Side-chain changes in a nanobody modelled against a plant alpha-galactosidase

The starting design is a 125-residue nanobody (VHH), modelled with its CDR2 and CDR3 loops lying across strands, loops and a helical stretch of an alpha-galactosidase from a flowering plant (Mesangiospermae). The target sequence may represent a single domain of the enzyme. The structures are computed, as are the verdicts on binding drawn from their interfaces, and nothing here is measured.

Target sequence: MTKETVEILTNKEVIAVNQDPLGVQAKKVRMEGDLEIWAGPLSGYRTAVVLLNRAKMGEPTTIIANWDDLAIPPNMLMEARDLWKHETLKEPIQDKLNVNVGPHSCRMFILTPILPVA

Starting design: QVQLVESGGGVVQPGRSLRLSCAASGSTLSILEVGWYRQAPGKQRELVASIMIFVNATNYADSVKGRFTISRDNSKNTMYLQMNSLKPEDTAVYYCYALSLSPGDPYDFALSDYWGQGTQVTVSS

Structure prediction before any mutation:
Amino acid sequence: MTKETVEILTNKEVIAVNQDPLGVQAKKVRMEGDLEIWAGPLSGYRTAVVLLNRAKMGEPTTIIANWDDLAIPPNMLMEARDLWKHETLKEPIQDKLNVNVGPHSCRMFILTPILPVA
Amino acid sequence: QVQLVESGGGVVQPGRSLRLSCAASGSTLSILEVGWYRQAPGKQRELVASIMIFVNATNYADSVKGRFTISRDNSKNTMYLQMNSLKPEDTAVYYCYALSLSPGDPYDFALSDYWGQGTQVTVSS
Repeated sequence: MTKETVEILTNKEVIAVNQDPLGVQAKKVRMEGDLEIWAGPLSGYRTAVVLLNRAKMGEPTTIIANWDDLAIPPNMLMEARDLWKHETLKEPIQDKLNVNVGPHSCRMFILTPILPVA
Repeated sequence: QVQLVESGGGVVQPGRSLRLSCAASGSTLSILEVGWYRQAPGKQRELVASIMIFVNATNYADSVKGRFTISRDNSKNTMYLQMNSLKPEDTAVYYCYALSLSPGDPYDFALSDYWGQGTQVTVSS
């Protein structure tokens, strides 16, 4: 059993999304050919996002999820957590999540609002 | 690896109901999406209904909205398709489908497709 297979089966961040108490159903927010964006709200005003490339072969393709697609208010600064890498992007993102996704692959993110400090 | 076993197909009269079941076994914790596809003779396989498990979202083909309901029971690793108000146009082989996460490069979750053997649904008088 490879290290990566064990990592997938025990990925606590993915499991926590499945177990989130908010309970609001998400939806496929956009589809363009083999490219899909799925998103839904989580507790704490966070948003779960799946960027999915269903193509069987070919080059990685950029998928752009605009805040409008994700039902995130315009100009909202978001922290982006990459669930495969277990990493938070160093800079906040605004207006869009722009990700390159290989064929027959997906990326998963948790977007968390960055609230102003008084 | 994921294995999918379908049941519940058969022959029914128009306007009646059927419930299809799909039991999943193997590496089921890695399943990202489950669903049902169908293929009528001479036609391409088409999506009927799916659940994107990660965000708990459902999707339905326009032709079945309001008549079919997909659901799952996590405790049994089983999903269901409740098919109400069946029409002759619903006649097809119905396939259970799962999209699973698999080891990939360090940037993406790689995906693997799994299919059941298919179960025949025939709607005729």

Residues are numbered sequentially along each chain, not by an antibody scheme. In CDR2, binder Phe54 sits among target Val14, Val17, Ala48, Val50, Leu83 and Met108. In CDR3, binder Phe109 lies against target Ile8, Leu83, Trp84, Cys106 and Met108, and the backbones of binder Phe109 and Leu111 pair with target Cys106 and His104. Binder Glu33, Asp108 and Asp113 form salt bridges with target Arg54, Arg107 and Lys56, respectively. Each mutant is built on the running best, initially the starting design, and compared with it.

It seems from the prediction that the V55L/D113W mutant binds much less strongly than the running best. Binder Val55 had rested on target Ala26 and Ala48, while binder Asp113 paired with target Lys56 and hydrogen-bonded to His104. The mutant has no reliable placement, so its contacts are unknown. Tryptophan cannot keep the salt bridge and leucine needs more room, and either could be responsible.

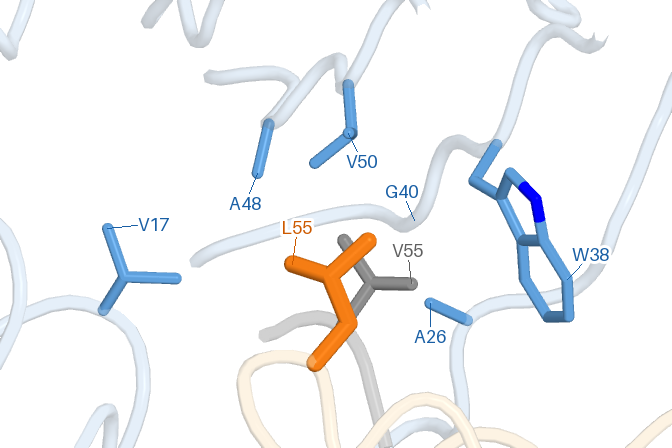
V55L near target Ala26, Trp38 and Ala48, with the old side chain in gray, the new one in orange and target residues in blue. In every panel, a dashed line is a polar contact in that particular model; the discussion ignores those that don't recur across predictions.

L29M/L111H seems to diminish predicted affinity sharply, and again no dependable complex emerges. Binder Leu29, in CDR1, only grazed target Leu9, whereas binder Leu111 lay along target His104, Ser105 and Cys106. A polar ring in that closely held position is the likelier cause, although the changes are not separated.

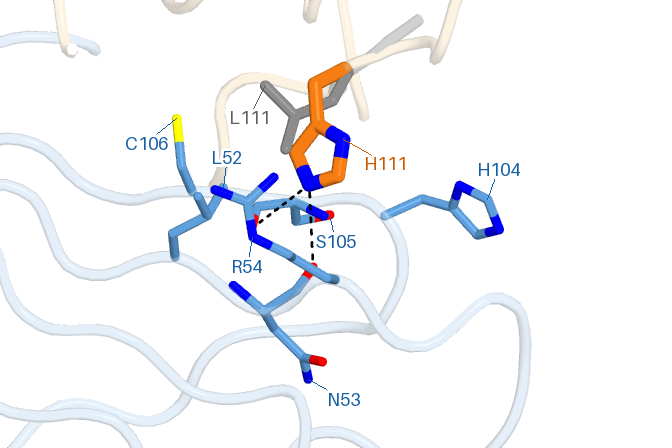
L111H beside target Leu52, His104, Ser105 and Cys106.

With E33K/D108S, predicted binding holds about steady. In CDR1, binder Lys33 exchanges the salt bridge with target Arg54 for one with Glu36 and leans on Trp38, though its positive charge now lies near Arg54. Binder Ser108 gives up the bridge to target Arg107 and the bond to the Gly102 backbone, but still touches Arg107 and hydrogen-bonds to Ser105. Gains and losses may cancel, and the starting design is retained.

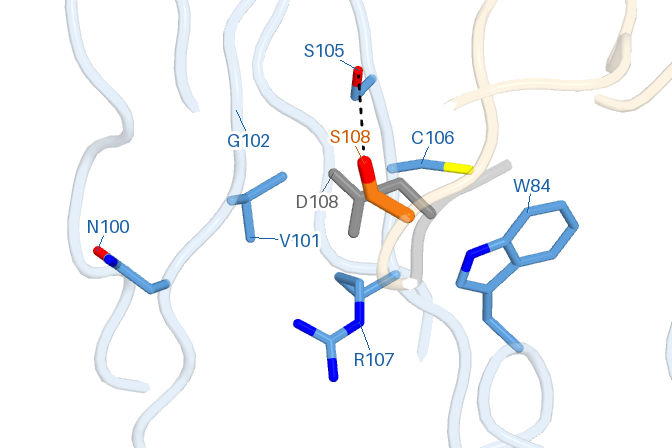
D108S among target Gly102, Ser105 and Arg107.

On this prediction, L29S/D108G would make binding stronger, and the mutant becomes the running best. Binder Ser29 has no lasting contact with the target. Binder Gly108 sheds the aspartate's interactions, salt bridge included, and bonds through its backbone to target Trp84. Next door, binder Tyr107 gains packing against target Pro60, Asn100 and Val101, while binder Leu99, Leu101 and Pro103 lose some of theirs. Glycine is small and flexible, and plausibly lets the tyrosine settle there, although L29S may also contribute.

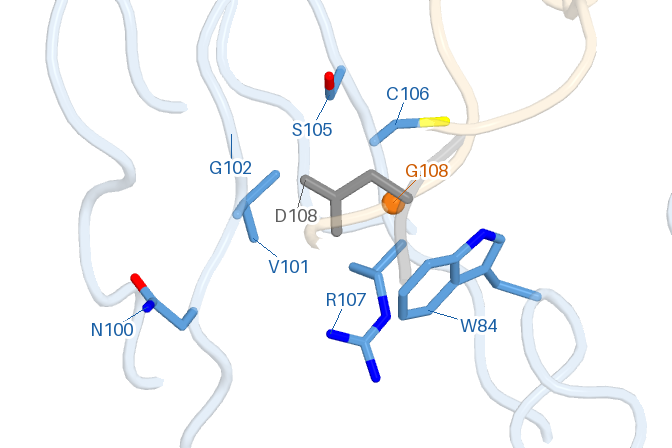
D108G among target Trp84, Asn100, Val101 and Arg107.

Binding-wise, the N56Q/T58S mutant is predicted to be essentially unchanged, and it is not kept. Both original CDR2 residues only skimmed the target near Gln25. The longer binder Gln56 reaches the backbone of target Asn18, and binder Ser58 brushes target Ala26. A hydrogen bond at the rim may add little because water offers a similar one.

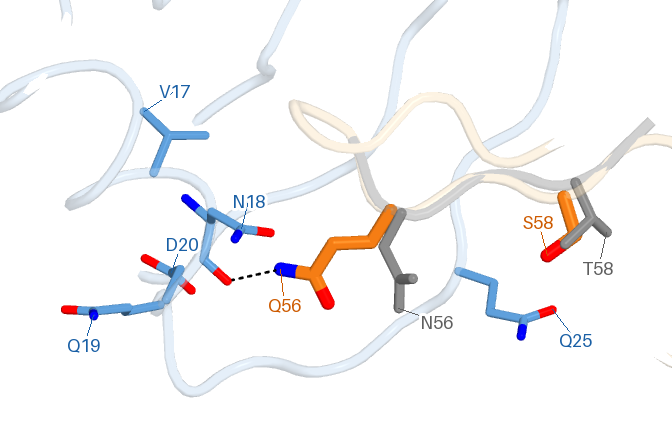
N56Q/T58S near target Asn18, Gln19 and Gln25.

It seems that the G108S/L111Y mutant binds less strongly than the running best in the model. Binder Tyr111 keeps the backbone bonds to target His104 but trades packing on Cys106 for Leu52. Binder Ser108 touches target Arg107 and loses its bond to Trp84, while binder Tyr107 leaves target Pro60, Asn100 and Val101. This undoes the arrangement seen with glycine, which could explain the decline, though the larger residue at 111 may share the blame.

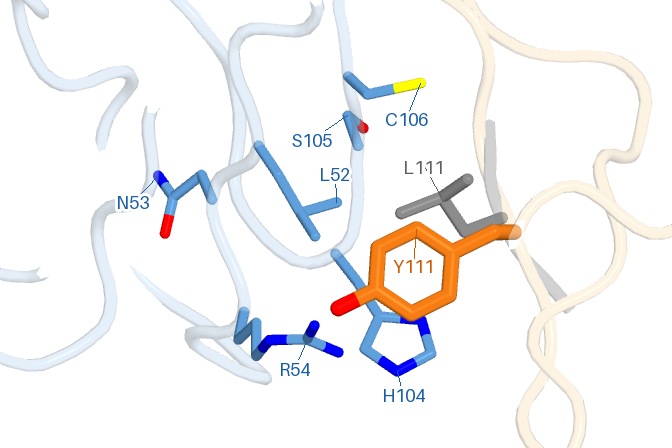
L111Y beside target Leu52, His104, Ser105 and Cys106.

L101V/L111D seems to diminish computed affinity severely, leaving the nanobody without a credible position. Binder Leu101 had touched target Met108, and valine shortens that reach. Aspartate at binder position 111 puts a charge where leucine lay against target residues 104 to 106. The cost of shielding that charge from water is a plausible explanation.

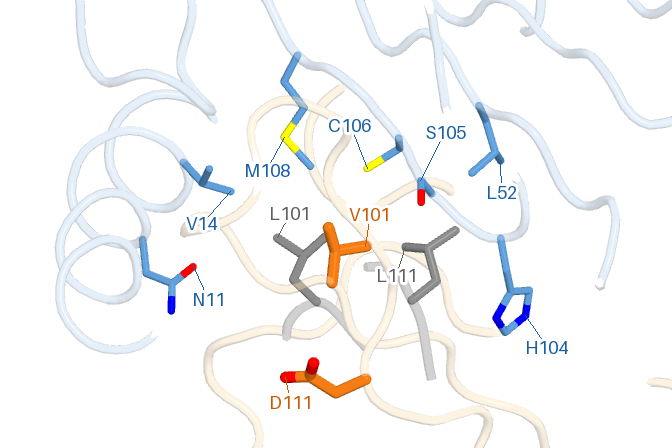
L101V/L111D laid onto the earlier design's pose, near target Leu52, His104, Cys106 and Met108.

With F54D/L111Y, predicted binding deteriorates greatly, and the complex cannot be placed with confidence. Tyrosine in place of binder Leu111 was compatible with a defined complex earlier, so suspicion falls mainly on F54D. It replaces an aromatic ring with a small charged group among target Val14, Ala48, Val50, Leu83 and Met108, whose nonpolar side chains offer a carboxylate no partner.

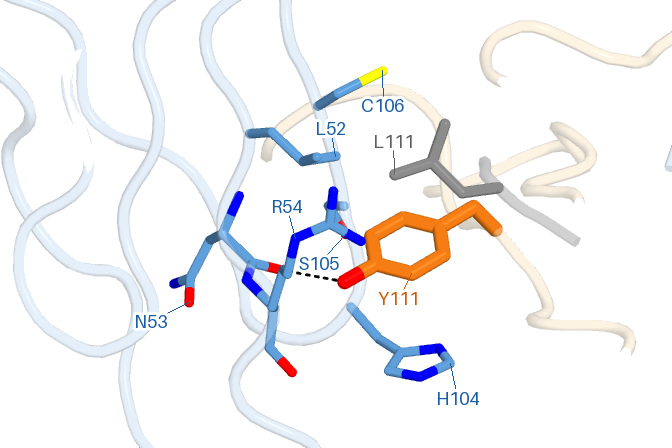
L111Y with target Leu52, Arg54, His104 and Cys106.

On this prediction, D105G/P106Y would make binding stronger, and both changes are carried forward. Binder Gly105 loses the aspartate's hydrogen bond to target Ser105 and only brushes Trp84. Binder Tyr106, like the proline before it, grazes target Trp84, and it adds faint contacts with Gly102 and Ser105. These contacts do not explain the gain, which may instead reflect a freer CDR3 backbone.

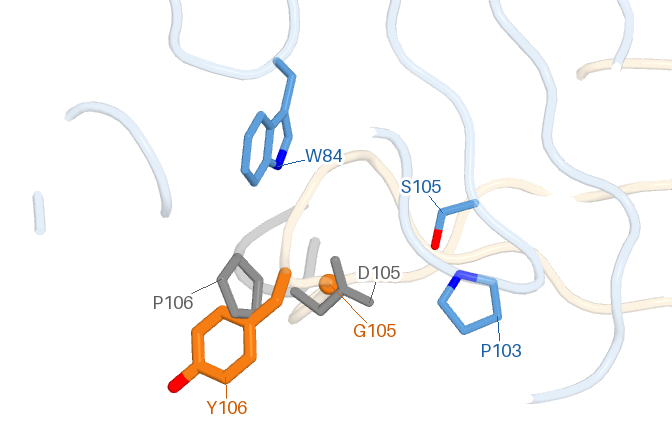
D105G/P106Y near target Trp84, Pro103 and Ser105.

Binding-wise, the E33K/L101I mutant is predicted to be improved, and it becomes the running best. Binder Lys33 again abandons the bridge to target Arg54, remaining near that like charge, to pair with Glu36 and lie on Trp38. Binder Ile101 barely reaches target Cys106 and Met108, where leucine had packed on Ile8 and Met108. CDR2 gains contacts with target Lys27, Trp38 and Val50. Lysine suits an acid beside an aromatic ring, but E33K gave no net gain alongside D108S, so its share is uncertain.

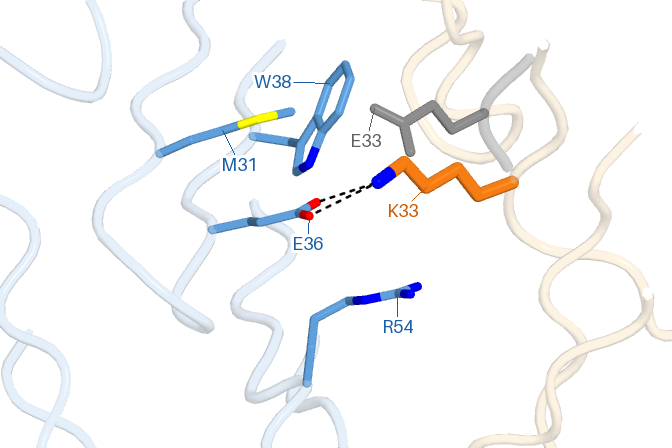
E33K among target Met31, Glu36, Trp38 and Arg54.

It seems from the model that the S29R/P103A mutant binds about as strongly as the running best, which stays in place. Binder Arg29 skims target Val6 and Leu9, little more than serine did. Binder Ala103 rests on target Glu4, where proline only grazed Glu4 and Thr5. Both positions appear peripheral.

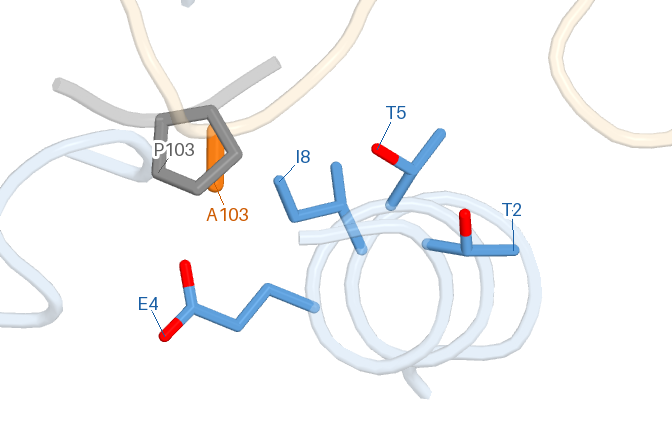
P103A near target Glu4, Thr5 and Ile8.

S30H/G108Y seems to diminish predicted affinity greatly. Binder His30 packs on target Val6, whereas serine had just reached Leu9. Binder Tyr108 lies on target Ser105 but loses the backbone bond to Trp84. Binder Tyr107 shifts to target Lys85, giving up Pro60, Val101 and its backbone pairing with Gly102. The bulky ring at 108 probably displaces this part of the loop.

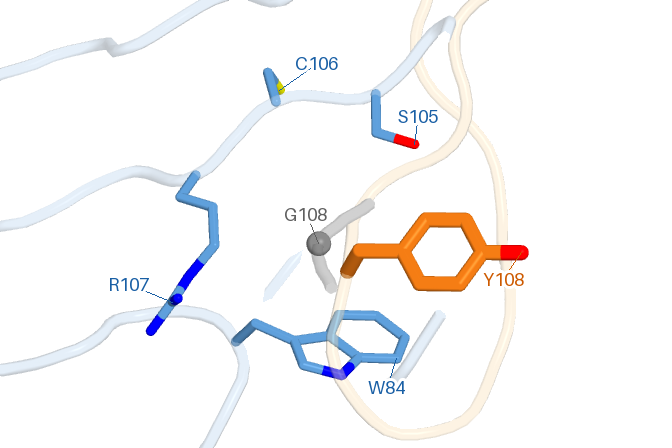
G108Y beside target Trp84, Ser105 and Arg107.

With L32R/V55A, modelled binding deteriorates sharply and no trustworthy arrangement is found. Binder Leu32, in CDR1, made only light contacts, but with the largely nonpolar target Val50, Leu52, Cys106 and Met108, a poor setting for a long, charged arginine. Alanine also trims the side chain with which binder Val55 met target Ala39 and Ala48. Either change could account for the result.

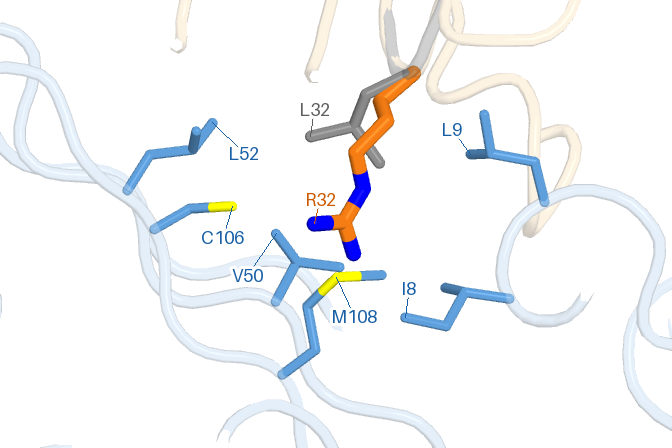
L32R laid onto the earlier design's pose, near target Val50, Leu52, Cys106 and Met108.

On this prediction, N59R/Y106L would make binding weaker. In CDR2, binder Asn59 fitted against target Val29, Met31 and Trp38, and arginine retains only Met31. In the running best, binder Tyr106 now packs on target Pro60 and has a backbone bond to Ser105, whereas leucine merely grazes Trp84. Binder Asp113 also loses its bridge to target Lys56. The cost may be spread over these sites.

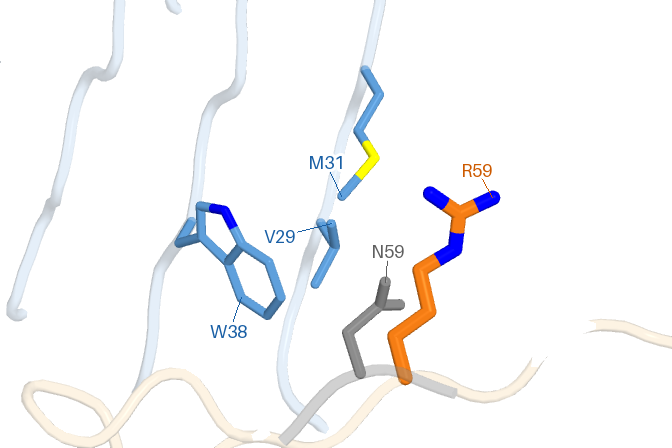
N59R beside target Val29, Met31 and Trp38.

Binding-wise, the L111Y/D113N mutant is predicted to be severely impaired. Binder Tyr111 loses packing on target Cys106 and the backbone-to-backbone bond with His104. Binder Asp113 had bridged to target Arg54 and Lys56 and bonded to His104, but neutral asparagine hardly reaches even His104. The drop exceeds that of G108S/L111Y, which suggests that the negative charge matters, although the backgrounds differ.

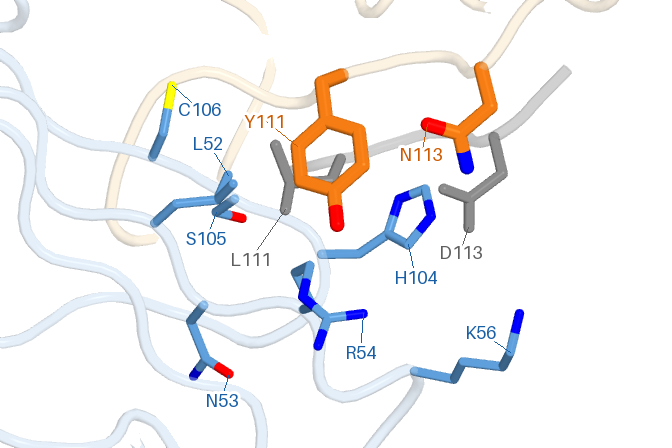
L111Y/D113N among target Arg54, Lys56, His104 and Cys106.

It seems that the P103L/L111S mutant, as modelled, binds less strongly than the running best. Binder Leu103 stays marginal, brushing target Glu7 instead of Glu4 and Thr5. Binder Ser111 still hydrogen-bonds to target His104 but loses leucine's packing on Leu52 and residues 104 to 106. Binder Asp113 also releases target Lys56 and His104. Backbone pairing appears insufficient without a nonpolar side chain to support it.

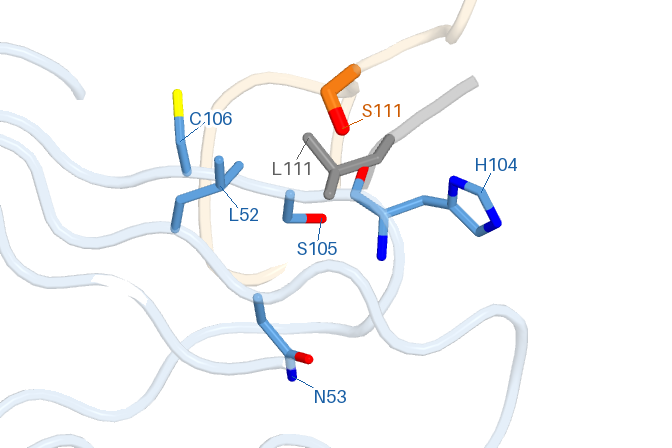
L111S beside target Leu52, His104, Ser105 and Cys106.

T58V/G108A seems to diminish predicted affinity. Binder Val58 grazes target Val29 and Trp38 just as threonine did. Binder Ala108 keeps the backbone bond to target Trp84 and adds contact with Arg107, yet binder Tyr107 again leaves target Pro60, Val101 and Gly102 for Lys85. Even a methyl group at 108 appears enough to move its neighbor.

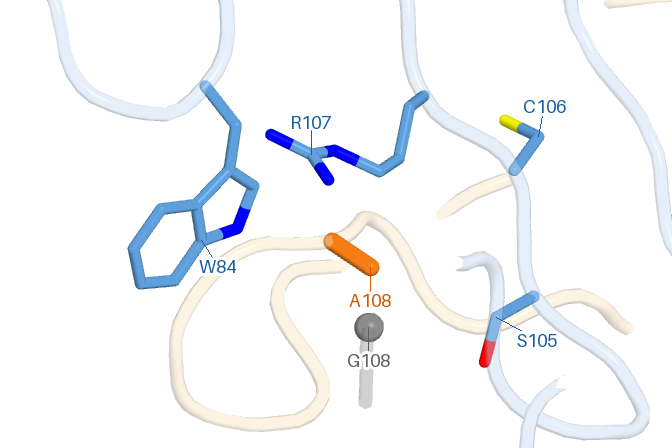
G108A beside target Trp84, Ser105 and Arg107.

With Y106P/G108E, predicted binding deteriorates versus the running best. Binder Pro106 has a backbone bond to target Trp84 but lacks tyrosine's contacts with Pro60 and Ser105. Binder Glu108 gives up Trp84, hydrogen-bonds to target Gly102 and Ser105, and packs on Arg107. Binder Tyr107 once more swings from target Pro60, Val101 and Gly102 toward Lys85. The new polar contacts apparently fail to repay the lost tyrosine packing.

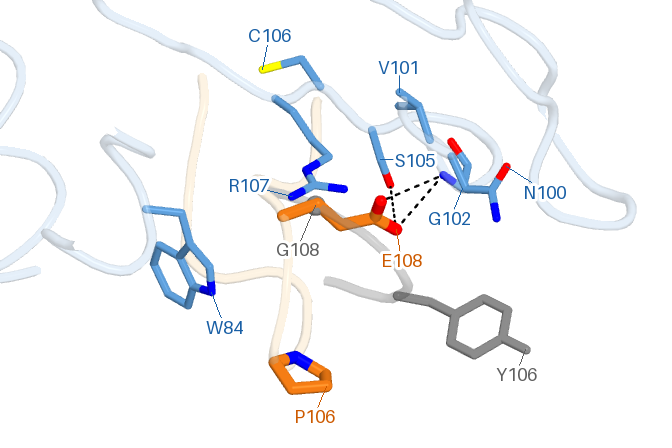
Y106P/G108E among target Trp84, Gly102, Ser105 and Arg107.

The best design overall is therefore the one reached with E33K/L101I, carrying L29S/E33K/L101I/D105G/P106Y/D108G relative to the start. It is predicted to bind far better than the starting design, and its interface is modelled with confidence.

Final design: QVQLVESGGGVVQPGRSLRLSCAASGSTSSILKVGWYRQAPGKQRELVASIMIFVNATNYADSVKGRFTISRDNSKNTMYLQMNSLKPEDTAVYYCYALSISPGGYYGFALSDYWGQGTQVTVSS

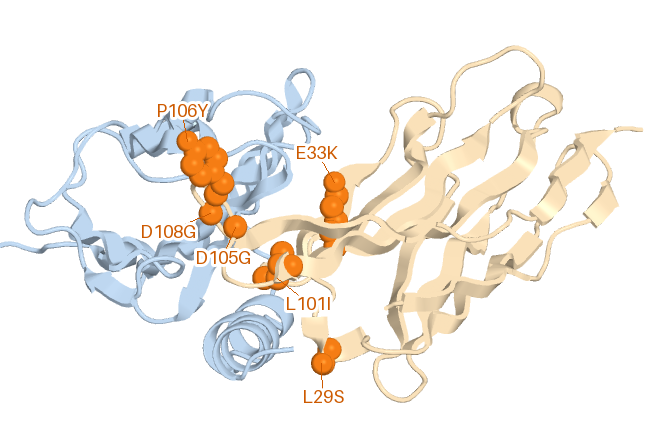
The whole final complex, with the target in pale blue, the binder in pale orange and side chains that differ from the start as orange spheres.

Because the changes came in pairs, preferences at single positions remain inferences. The predictions favor a nonpolar core, with binder Phe54 and Phe109 covering the target surface around Leu83 and Met108, and a CDR3 backbone paired with target Gly102, His104 and Cys106. They favor leucine at binder position 111, where every mutant carrying histidine, tyrosine, aspartate or serine fares worse. They also favor glycine at 108, which appears to let binder Tyr107 join Tyr106 on target Pro60. Each mutant that restores a side chain at 108 loses that Tyr107 contact.

Around this core, the predictions favor an acid at binder position 113 facing target Arg54 and Lys56. More tentatively, they favor lysine at 33 for target Glu36 and Trp38, valine at 55 against target Ala48, and asparagine at 59 against target Val29, Met31 and Trp38. Binder positions 29, 56, 58 and 103 look comparatively permissive. The models argue against placing charge at binder positions 32, 54 or 111, removing it from 113, or adding side-chain contacts at 108 at the expense of the neighboring tyrosine's fit.